Engineer: The target is thioredoxin from unclassified Bacteroidota: MKTIKSEGEFRDITGASGTVLVDFFATWCEPCKWLDSILESIDASLPDGSLILKIDSDLYSYLASEYEVRSVPTLLLFVDGKVAWRMNGFKTGPELLEVMETFSRGT

The starting minibinder is: SIVEAAVGLSYEERREVVREVLDEGGLDVNSLAYVALANFYFFDQNAEENGPDDPESVRNLREAIAALKEAVRKSPKLARLLREAVAKQ

In silico complex, binder last:
């Protein structure tokens, strides 16, 4: 979906109200490409006020370290500026939509 | 079973089977196939590094098998393609 181009952009987007699913990836990571396919398939179906944000963990290694991202892919869900959920690994598209809906409603 | 036999396929063999399904699978089947493929990939990596009995290896294999079972149940084409790939072993 959207790949960040600066730390400022990352902080502006994740700090805003709403729900942001953040995908920490690396260009050498083949499983990350499979997750990209899942994320692309649900992008048009996201709940209102939600978006998917991608971040290259090698280019932004200090951000990856700040959020304790130690493997790729790693998903973080930001709800109203705070990390509400995280996961190393994979879920299906329907499962990811359910996670986003659950946490956006529970805040 | 066909799903358990998929453990014996190589990374390339599993990837090719998934690729053929993606041309006609729906969102649900495609997602399950990717989850299975990814967890088989992580199982192979972690099992080589830490052994197949390592807790993370066990988790990866369990998740790969569970996802693949559901994908096969939803897609007769995937079930057929897996049988063909296993039979070539």
């Amino acid at each position: 979906m959207k790949t960040i181009k600066s730390e400022g952009e990352f902080r502006d987007i994740t700090g805003a109200s709403g729900t942001v699913l953040v995908d920490f990836f690396a260009t050498w990571c083949e499983p990350c490409k499979w997750l990209d396919s899942i994320l692309e398939s649900i992008d048009a179906s996201l709940p209102d006020g939600s978006l998917i944000l991608k971040i290259d963990s090698d280019l932004y290694s200090y951000l990856a370290s700040e959020y304790e991202v130690r493997s790729v892919p790693t998903l973080l869900l930001f709800v109203d500026g705070k990390v509400a959920w995280r996961m190393n690994g994979f879920k299906t598209g329907p499962e990811l939509l359910e996670v986003m809906e659950t946490f956006s409603r529970g805040t | 079973s066909i799903v358990e036999a998929a453990v014996g396929l190589s990374y390339e063999e599993r990837r090719e089977v998934v690729r053929e399904v993606l041309d006609e699978g729906g969102l649900d089947v495609n997602s399950l196939a990717y989850v299975a493929l990814a967890n088989f990939y992580f199982f192979d990596q972690n099992a080589e590094e830490n052994g197949p009995d390592d807790p993370e290896s066990v988790r990866n294999l369990r998740e790969a098998i569970a996802a693949l079972k559901e994908a096969v149940r939803k897609s007769p084409k995937l079930a057929r393609l897996l049988r063909e790939a296993v039979a070539k072993q």

All structures and binding outcomes here are computed predictions, not measurements.

What does Val35Met+Phe42Tyr do to the binder?

Analyst: Predicted affinity falls. In the parent sequence, binder Val35 rests against target Phe90, Lys91 and Thr92, and binder Phe42 against target Pro31 and Phe90. The candidate has no reliable bound arrangement, so its contacts are unknown. Either larger side chain might crowd this patch.

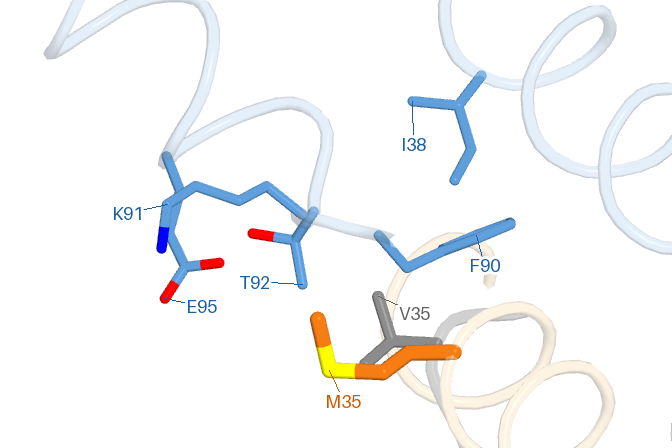
Val35Met is shown near target Phe90, Lys91 and Thr92, with the old side chain gray, the new one orange and target residues blue. Dashes in these pictures mark polar contacts in a single prediction; the description keeps to bonds found in a majority of the models.

Engineer: What about Ser31Met+Tyr41Leu+Phe42Val?

Analyst: That is predicted to be deleterious. Binder Ser31, in a loop, hydrogen-bonds to the backbone of target Gly93, while the rings at binder positions 41 and 42 cover target Pro31, Trp34 and Phe90. The candidate cannot be placed with confidence, perhaps because it gives up both the serine hydroxyl and those broad surfaces.

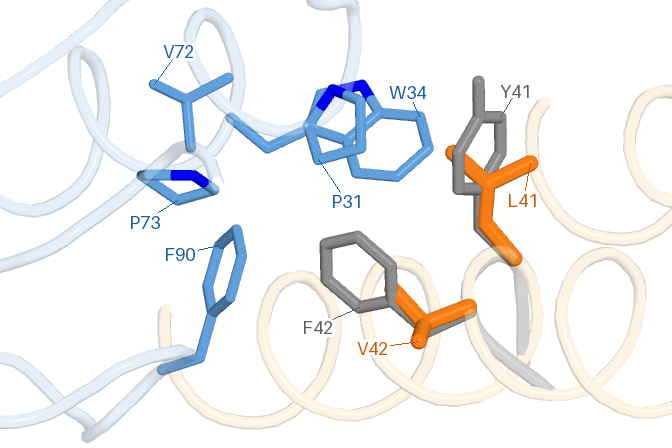
Phe42Val and Tyr41Leu are overlaid on the parent pose beside target Pro31, Trp34 and Phe90.

Engineer: And Tyr11Asp+Arg15Met+Leu37Tyr?

Analyst: Predicted affinity falls, and the binding mode is uncertain. On the binder's second helix, Tyr11 hydrogen-bonds to target Glu30 and Arg15 forms a salt bridge with it. Binder Tyr11 and Leu37 also touch target Trp34. Removing a positive charge and adding a negative one near a glutamate could be unfavorable, though the bulkier residue 37 may contribute.

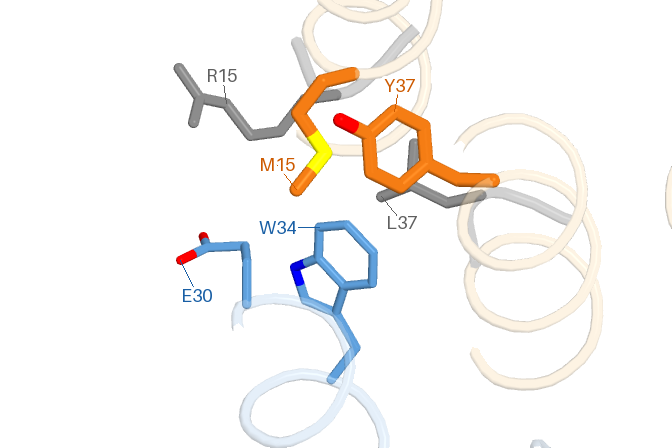
Arg15Met and Leu37Tyr appear with target Glu30 and Trp34.

Engineer: How does Leu27Asn+Tyr41His fare?

Analyst: The pair is predicted to be deleterious. Binder Leu27, in a loop, only grazes target Ser41, whereas binder Tyr41 lies against target Pro31 and Trp34. No dependable complex emerges. A smaller, more polar histidine may cover those rings less well, but its effect is not isolated.

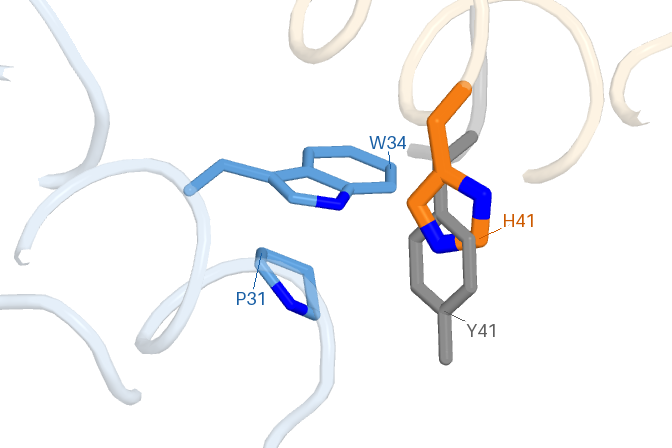
Tyr41His is drawn beside target Pro31 and Trp34.

Engineer: What happens with Leu37Phe+Ala38Lys+Tyr41Glu?

Analyst: Predicted affinity falls, so the starting design remains the parent sequence. These positions on the binder's third helix all meet target Trp34, and binder Ala38 also meets target Phe90. The new contacts are unresolved, but burying charges against aromatic surfaces would plausibly cost favorable interactions with water.

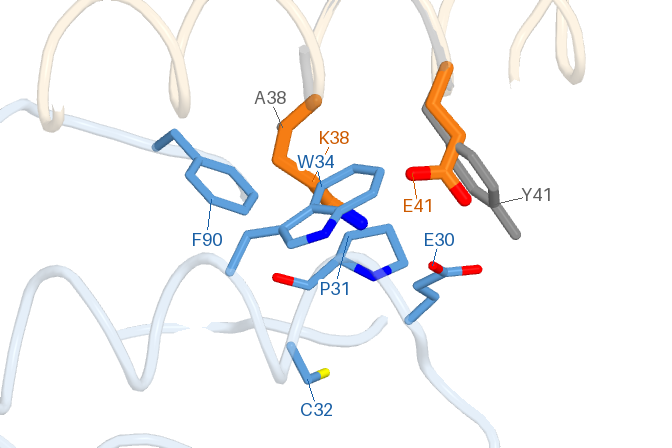
Ala38Lys and Tyr41Glu are superimposed on the parent pose near target Pro31, Trp34 and Phe90.

Engineer: What about Tyr11Asn+Phe42Trp?

Analyst: Predicted affinity rises, and this becomes the parent sequence. Binder Trp42 keeps the contacts with target Pro31 and Phe90 and extends to Gly89. Binder Asn11 loses the tyrosine's hold on target Glu30 and Trp34, while binder Arg15 now leans on that tryptophan. The wider ring may cover the target loop better, although either mutation could be responsible.

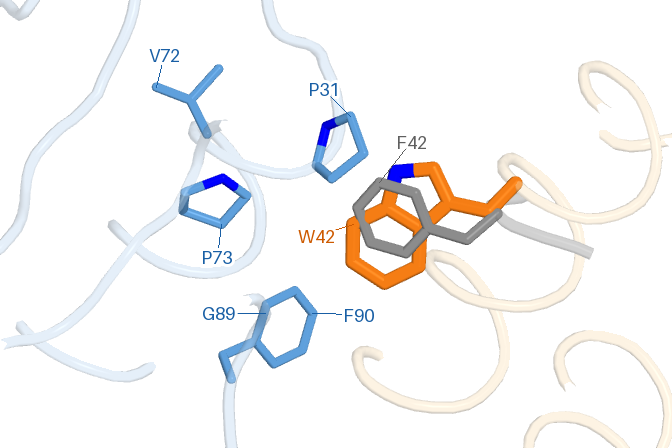
Phe42Trp is shown with target Pro31, Gly89 and Phe90.

Engineer: From there, what does Trp42His+Lys74Arg do?

Analyst: Predicted affinity falls sharply, with no trustworthy placement on the target. Histidine offers less surface than tryptophan to target Pro31, Gly89 and Phe90, which might matter in this sequence. Binder Lys74, on the fourth helix, has no stable target contact, but an indirect effect remains possible.

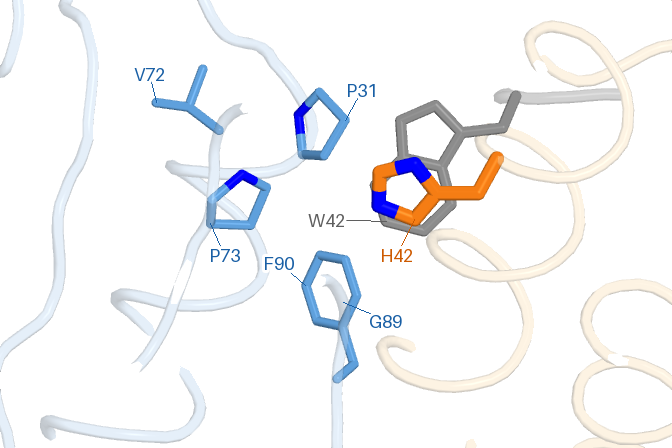
Trp42His appears beside target Pro31, Gly89 and Phe90.

Engineer: And Val7Ile+Asn46Gln?

Analyst: It is predicted to be neutral and is not carried forward. These binder positions, on the first and third helices, make no lasting target contact before or after. Binder Trp42 additionally reaches target Pro73, without evident benefit.

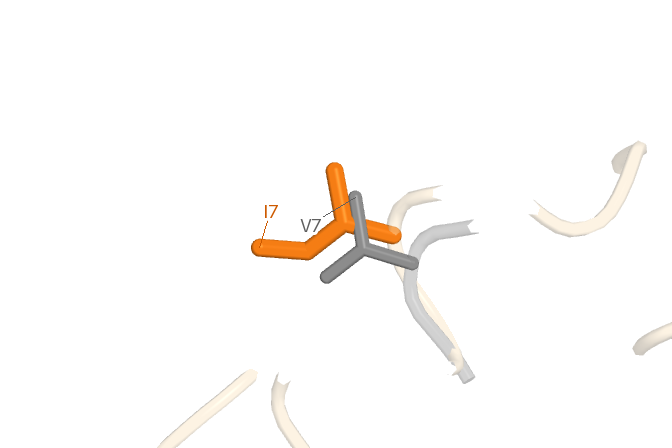
Val7Ile is shown with no target residue near enough to draw.

Engineer: How about Ala5Glu+Tyr41Phe+Trp42His?

Analyst: This candidate is predicted to be strongly deleterious, and its contacts cannot be assigned. Binder Ala5, on the first helix, does not steadily engage the target. The other mutations remove a hydroxyl beside target Pro31 and Trp34 and shrink the ring beside target Gly89 and Phe90. Which change matters is unclear.

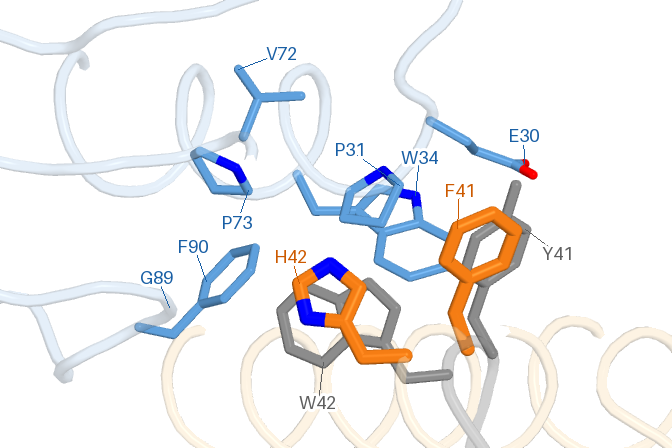
Trp42His and Tyr41Phe are drawn with target Pro31, Trp34, Gly89 and Phe90.

Engineer: What of Tyr41Phe+Trp42His+Asn46Gln?

Analyst: Predicted affinity falls steeply, without a credible bound structure. The same rings change over target Pro31, Trp34 and Phe90. Asn46Gln belongs to the earlier neutral pair, which suggests that the ring changes are poorly tolerated in this setting.

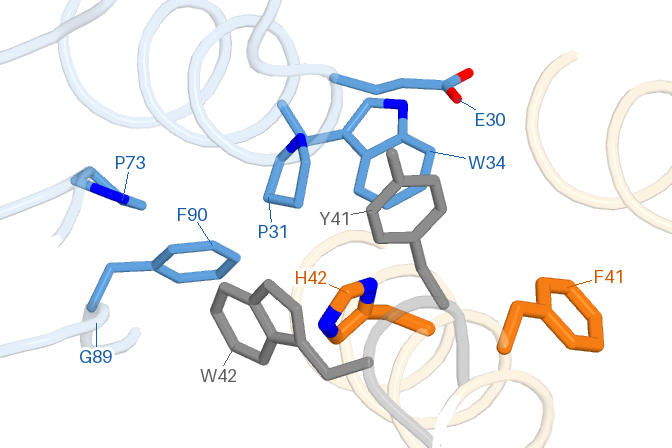
Trp42His and Tyr41Phe are overlaid on the parent pose near target Pro31, Trp34 and Phe90.

Engineer: And Glu4Asp+Tyr41Phe+Trp42His?

Analyst: Predicted affinity rises greatly, making this the parent sequence. The binder shifts on the target. Its Phe41 retains target Pro31 and Trp34 and adds Glu30. Its His42 leaves target Gly89, keeps Pro31 and Phe90, and hydrogen-bonds to Asn88, as suits a ring with polar nitrogens.

The second helix also engages differently: binder Arg19 and Asp23 form salt bridges with target Glu30 and Lys33, respectively, and binder Leu22 settles against target Trp34. Binder Arg15 leaves that tryptophan, and binder Leu27 leaves target Ile42 and Pro94.

These gains may underlie the result, yet the same ring changes fare badly in the previous two candidates. Glu4Asp distinguishes this one, but position 4, on the binder's first helix, has no steady target contact as either residue. The contacts do not explain its influence.

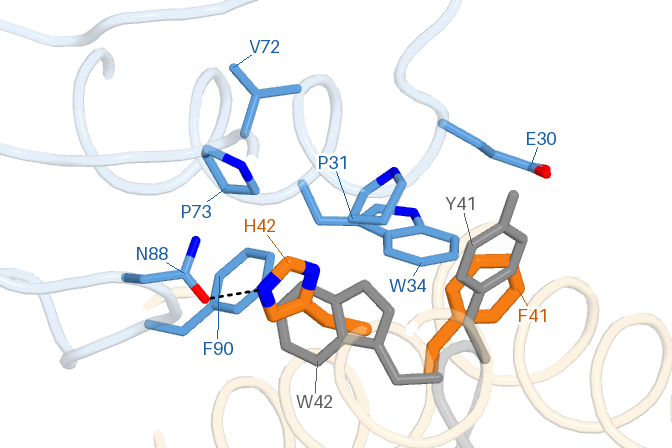
Trp42His and Tyr41Phe appear with target Glu30, Pro31, Trp34, Asn88 and Phe90.

Engineer: What does Leu32Met+Val35Ile+Ala38Gln do on that background?

Analyst: It is predicted to be highly deleterious, leaving the binder's placement uncertain. Binder Leu32 only brushes target Thr92 and Glu95, but binder Val35 sits on target Phe90, Lys91 and Thr92, and binder Ala38 tucks against target Trp34 and Phe90. Larger side chains may not fit there, particularly a polar glutamine replacing alanine.

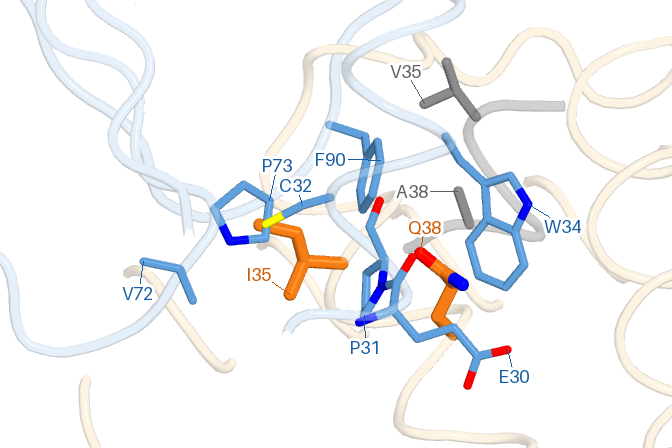
Val35Ile and Ala38Gln are superimposed on the parent pose beside target Trp34 and Phe90.

Engineer: How does Leu22Met+Asp23Trp fare?

Analyst: There is a large fall in predicted affinity and no well-defined complex. Binder Leu22 contacts target Trp34, while binder Asp23 hydrogen-bonds to that residue and pairs with target Lys33. Tryptophan cannot replace the carboxylate's charge, a likely cost, though the more flexible methionine may also matter.

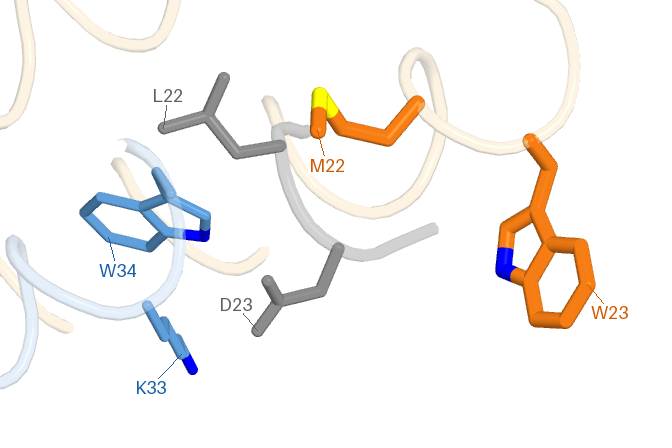
Asp23Trp and Leu22Met are laid over the parent pose near target Lys33 and Trp34.

Engineer: What about Asn30Pro+Leu32Gln+Phe41Gln?

Analyst: Predicted affinity falls sharply, and the binder sits differently. Its loop residue Asn30 hydrogen-bonds to target Ser41 and touches Pro94, whereas the proline meets target Trp34 and Phe90. Binder residue 32 moves from skimming target Thr92 and Glu95 to skimming Met87 through Phe90. Binder Gln41 keeps none of the phenylalanine's contacts. Losing both a polar anchor and an aromatic face may undo the parent arrangement.

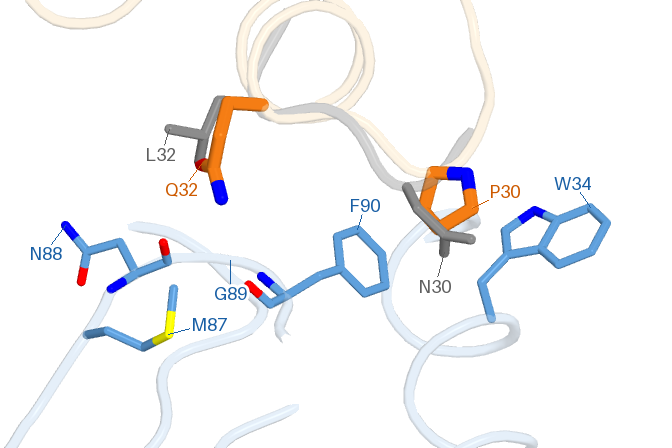
Asn30Pro and Leu32Gln are shown near target Trp34, Asn88 and Phe90, with the old binder overlaid on the new pose.

Engineer: And Tyr34Phe+Ala38Gly?

Analyst: Together they are predicted to be strongly deleterious, with no reliable new contacts to inspect. Binder Tyr34 lies against target Trp34 and Ile38, and binder Ala38 against target Trp34 and Phe90. Glycine removes a contacting methyl group and may loosen the helix, but the lost tyrosine hydroxyl cannot be excluded as a cause.

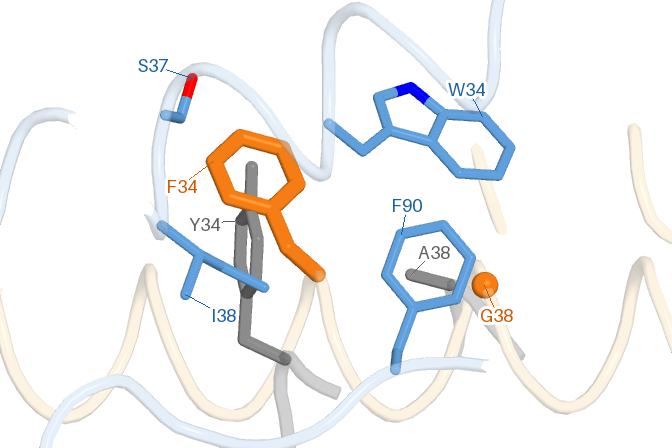
Tyr34Phe and Ala38Gly appear with target Trp34, Ser37, Ile38 and Phe90.

Engineer: What happens with Asp23Asn+Phe43Tyr?

Analyst: Predicted affinity falls greatly, and the bound geometry is unresolved. Asparagine resembles binder Asp23 and could still hydrogen-bond to target Trp34, but cannot form the salt bridge with target Lys33. That suggests the charge matters, although binder Phe43, which lightly touches target Asn88 and Gly89, also gains a hydroxyl.

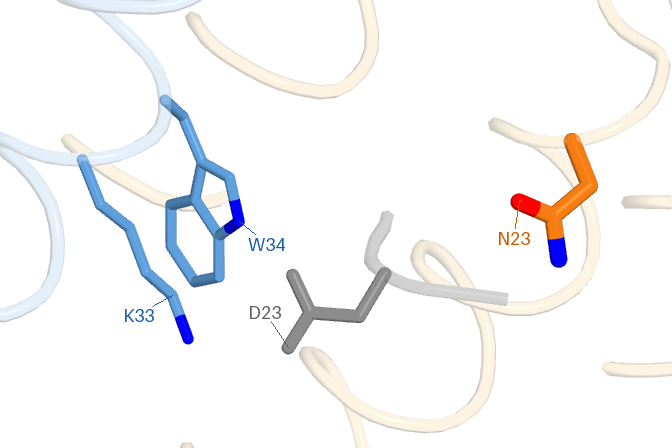
Asp23Asn is overlaid on the parent pose beside target Lys33 and Trp34.

Engineer: Which design comes out best overall?

Analyst: The one carrying Glu4Asp+Tyr11Asn+Tyr41Phe+Phe42His, whose predicted affinity is far above the start: SIVDAAVGLSNEERREVVREVLDEGGLDVNSLAYVALANFFHFDQNAEENGPDDPESVRNLREAIAALKEAVRKSPKLARLLREAVAKQ

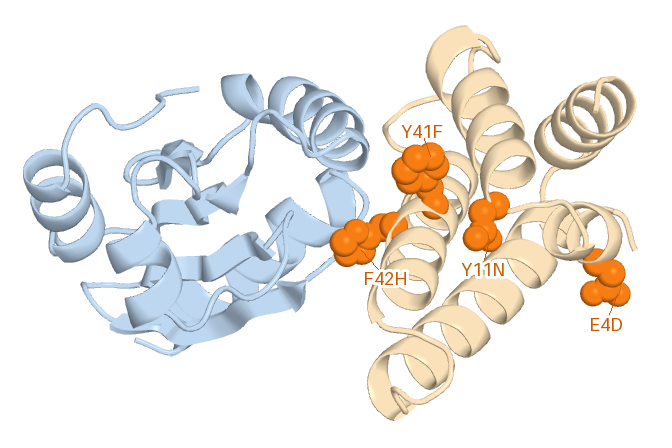
The whole final complex shows the target in pale blue and the binder in pale orange, with side chains that differ from the start as orange spheres.

Engineer: What does this target want from a binder?

Analyst: The predictions favor close, largely nonpolar coverage of target Pro31, Trp34 and Phe90. The binder supplies it with aliphatic Leu22 and Val35, aromatic Tyr34 and Phe41, and small Ala38. Its His42 combines ring contact with a hydrogen bond to target Asn88, though Phe41 and His42 are favored only alongside Asp4 among these candidates.

Around that core, the predictions favor complementary polar groups: positive binder Arg19 for target Glu30, negative binder Asp23 for target Lys33, and hydrogen bonds from binder Asn30 to target Ser41 and from binder Asn39 to the backbone of target Phe90.

They disfavor candidates that enlarge binder Val35, replace Ala38 with glycine or a long polar residue, put an aliphatic or strongly polar side chain at 41, or remove the charge at 23. Because every candidate combines mutations, each of these preferences is an inference.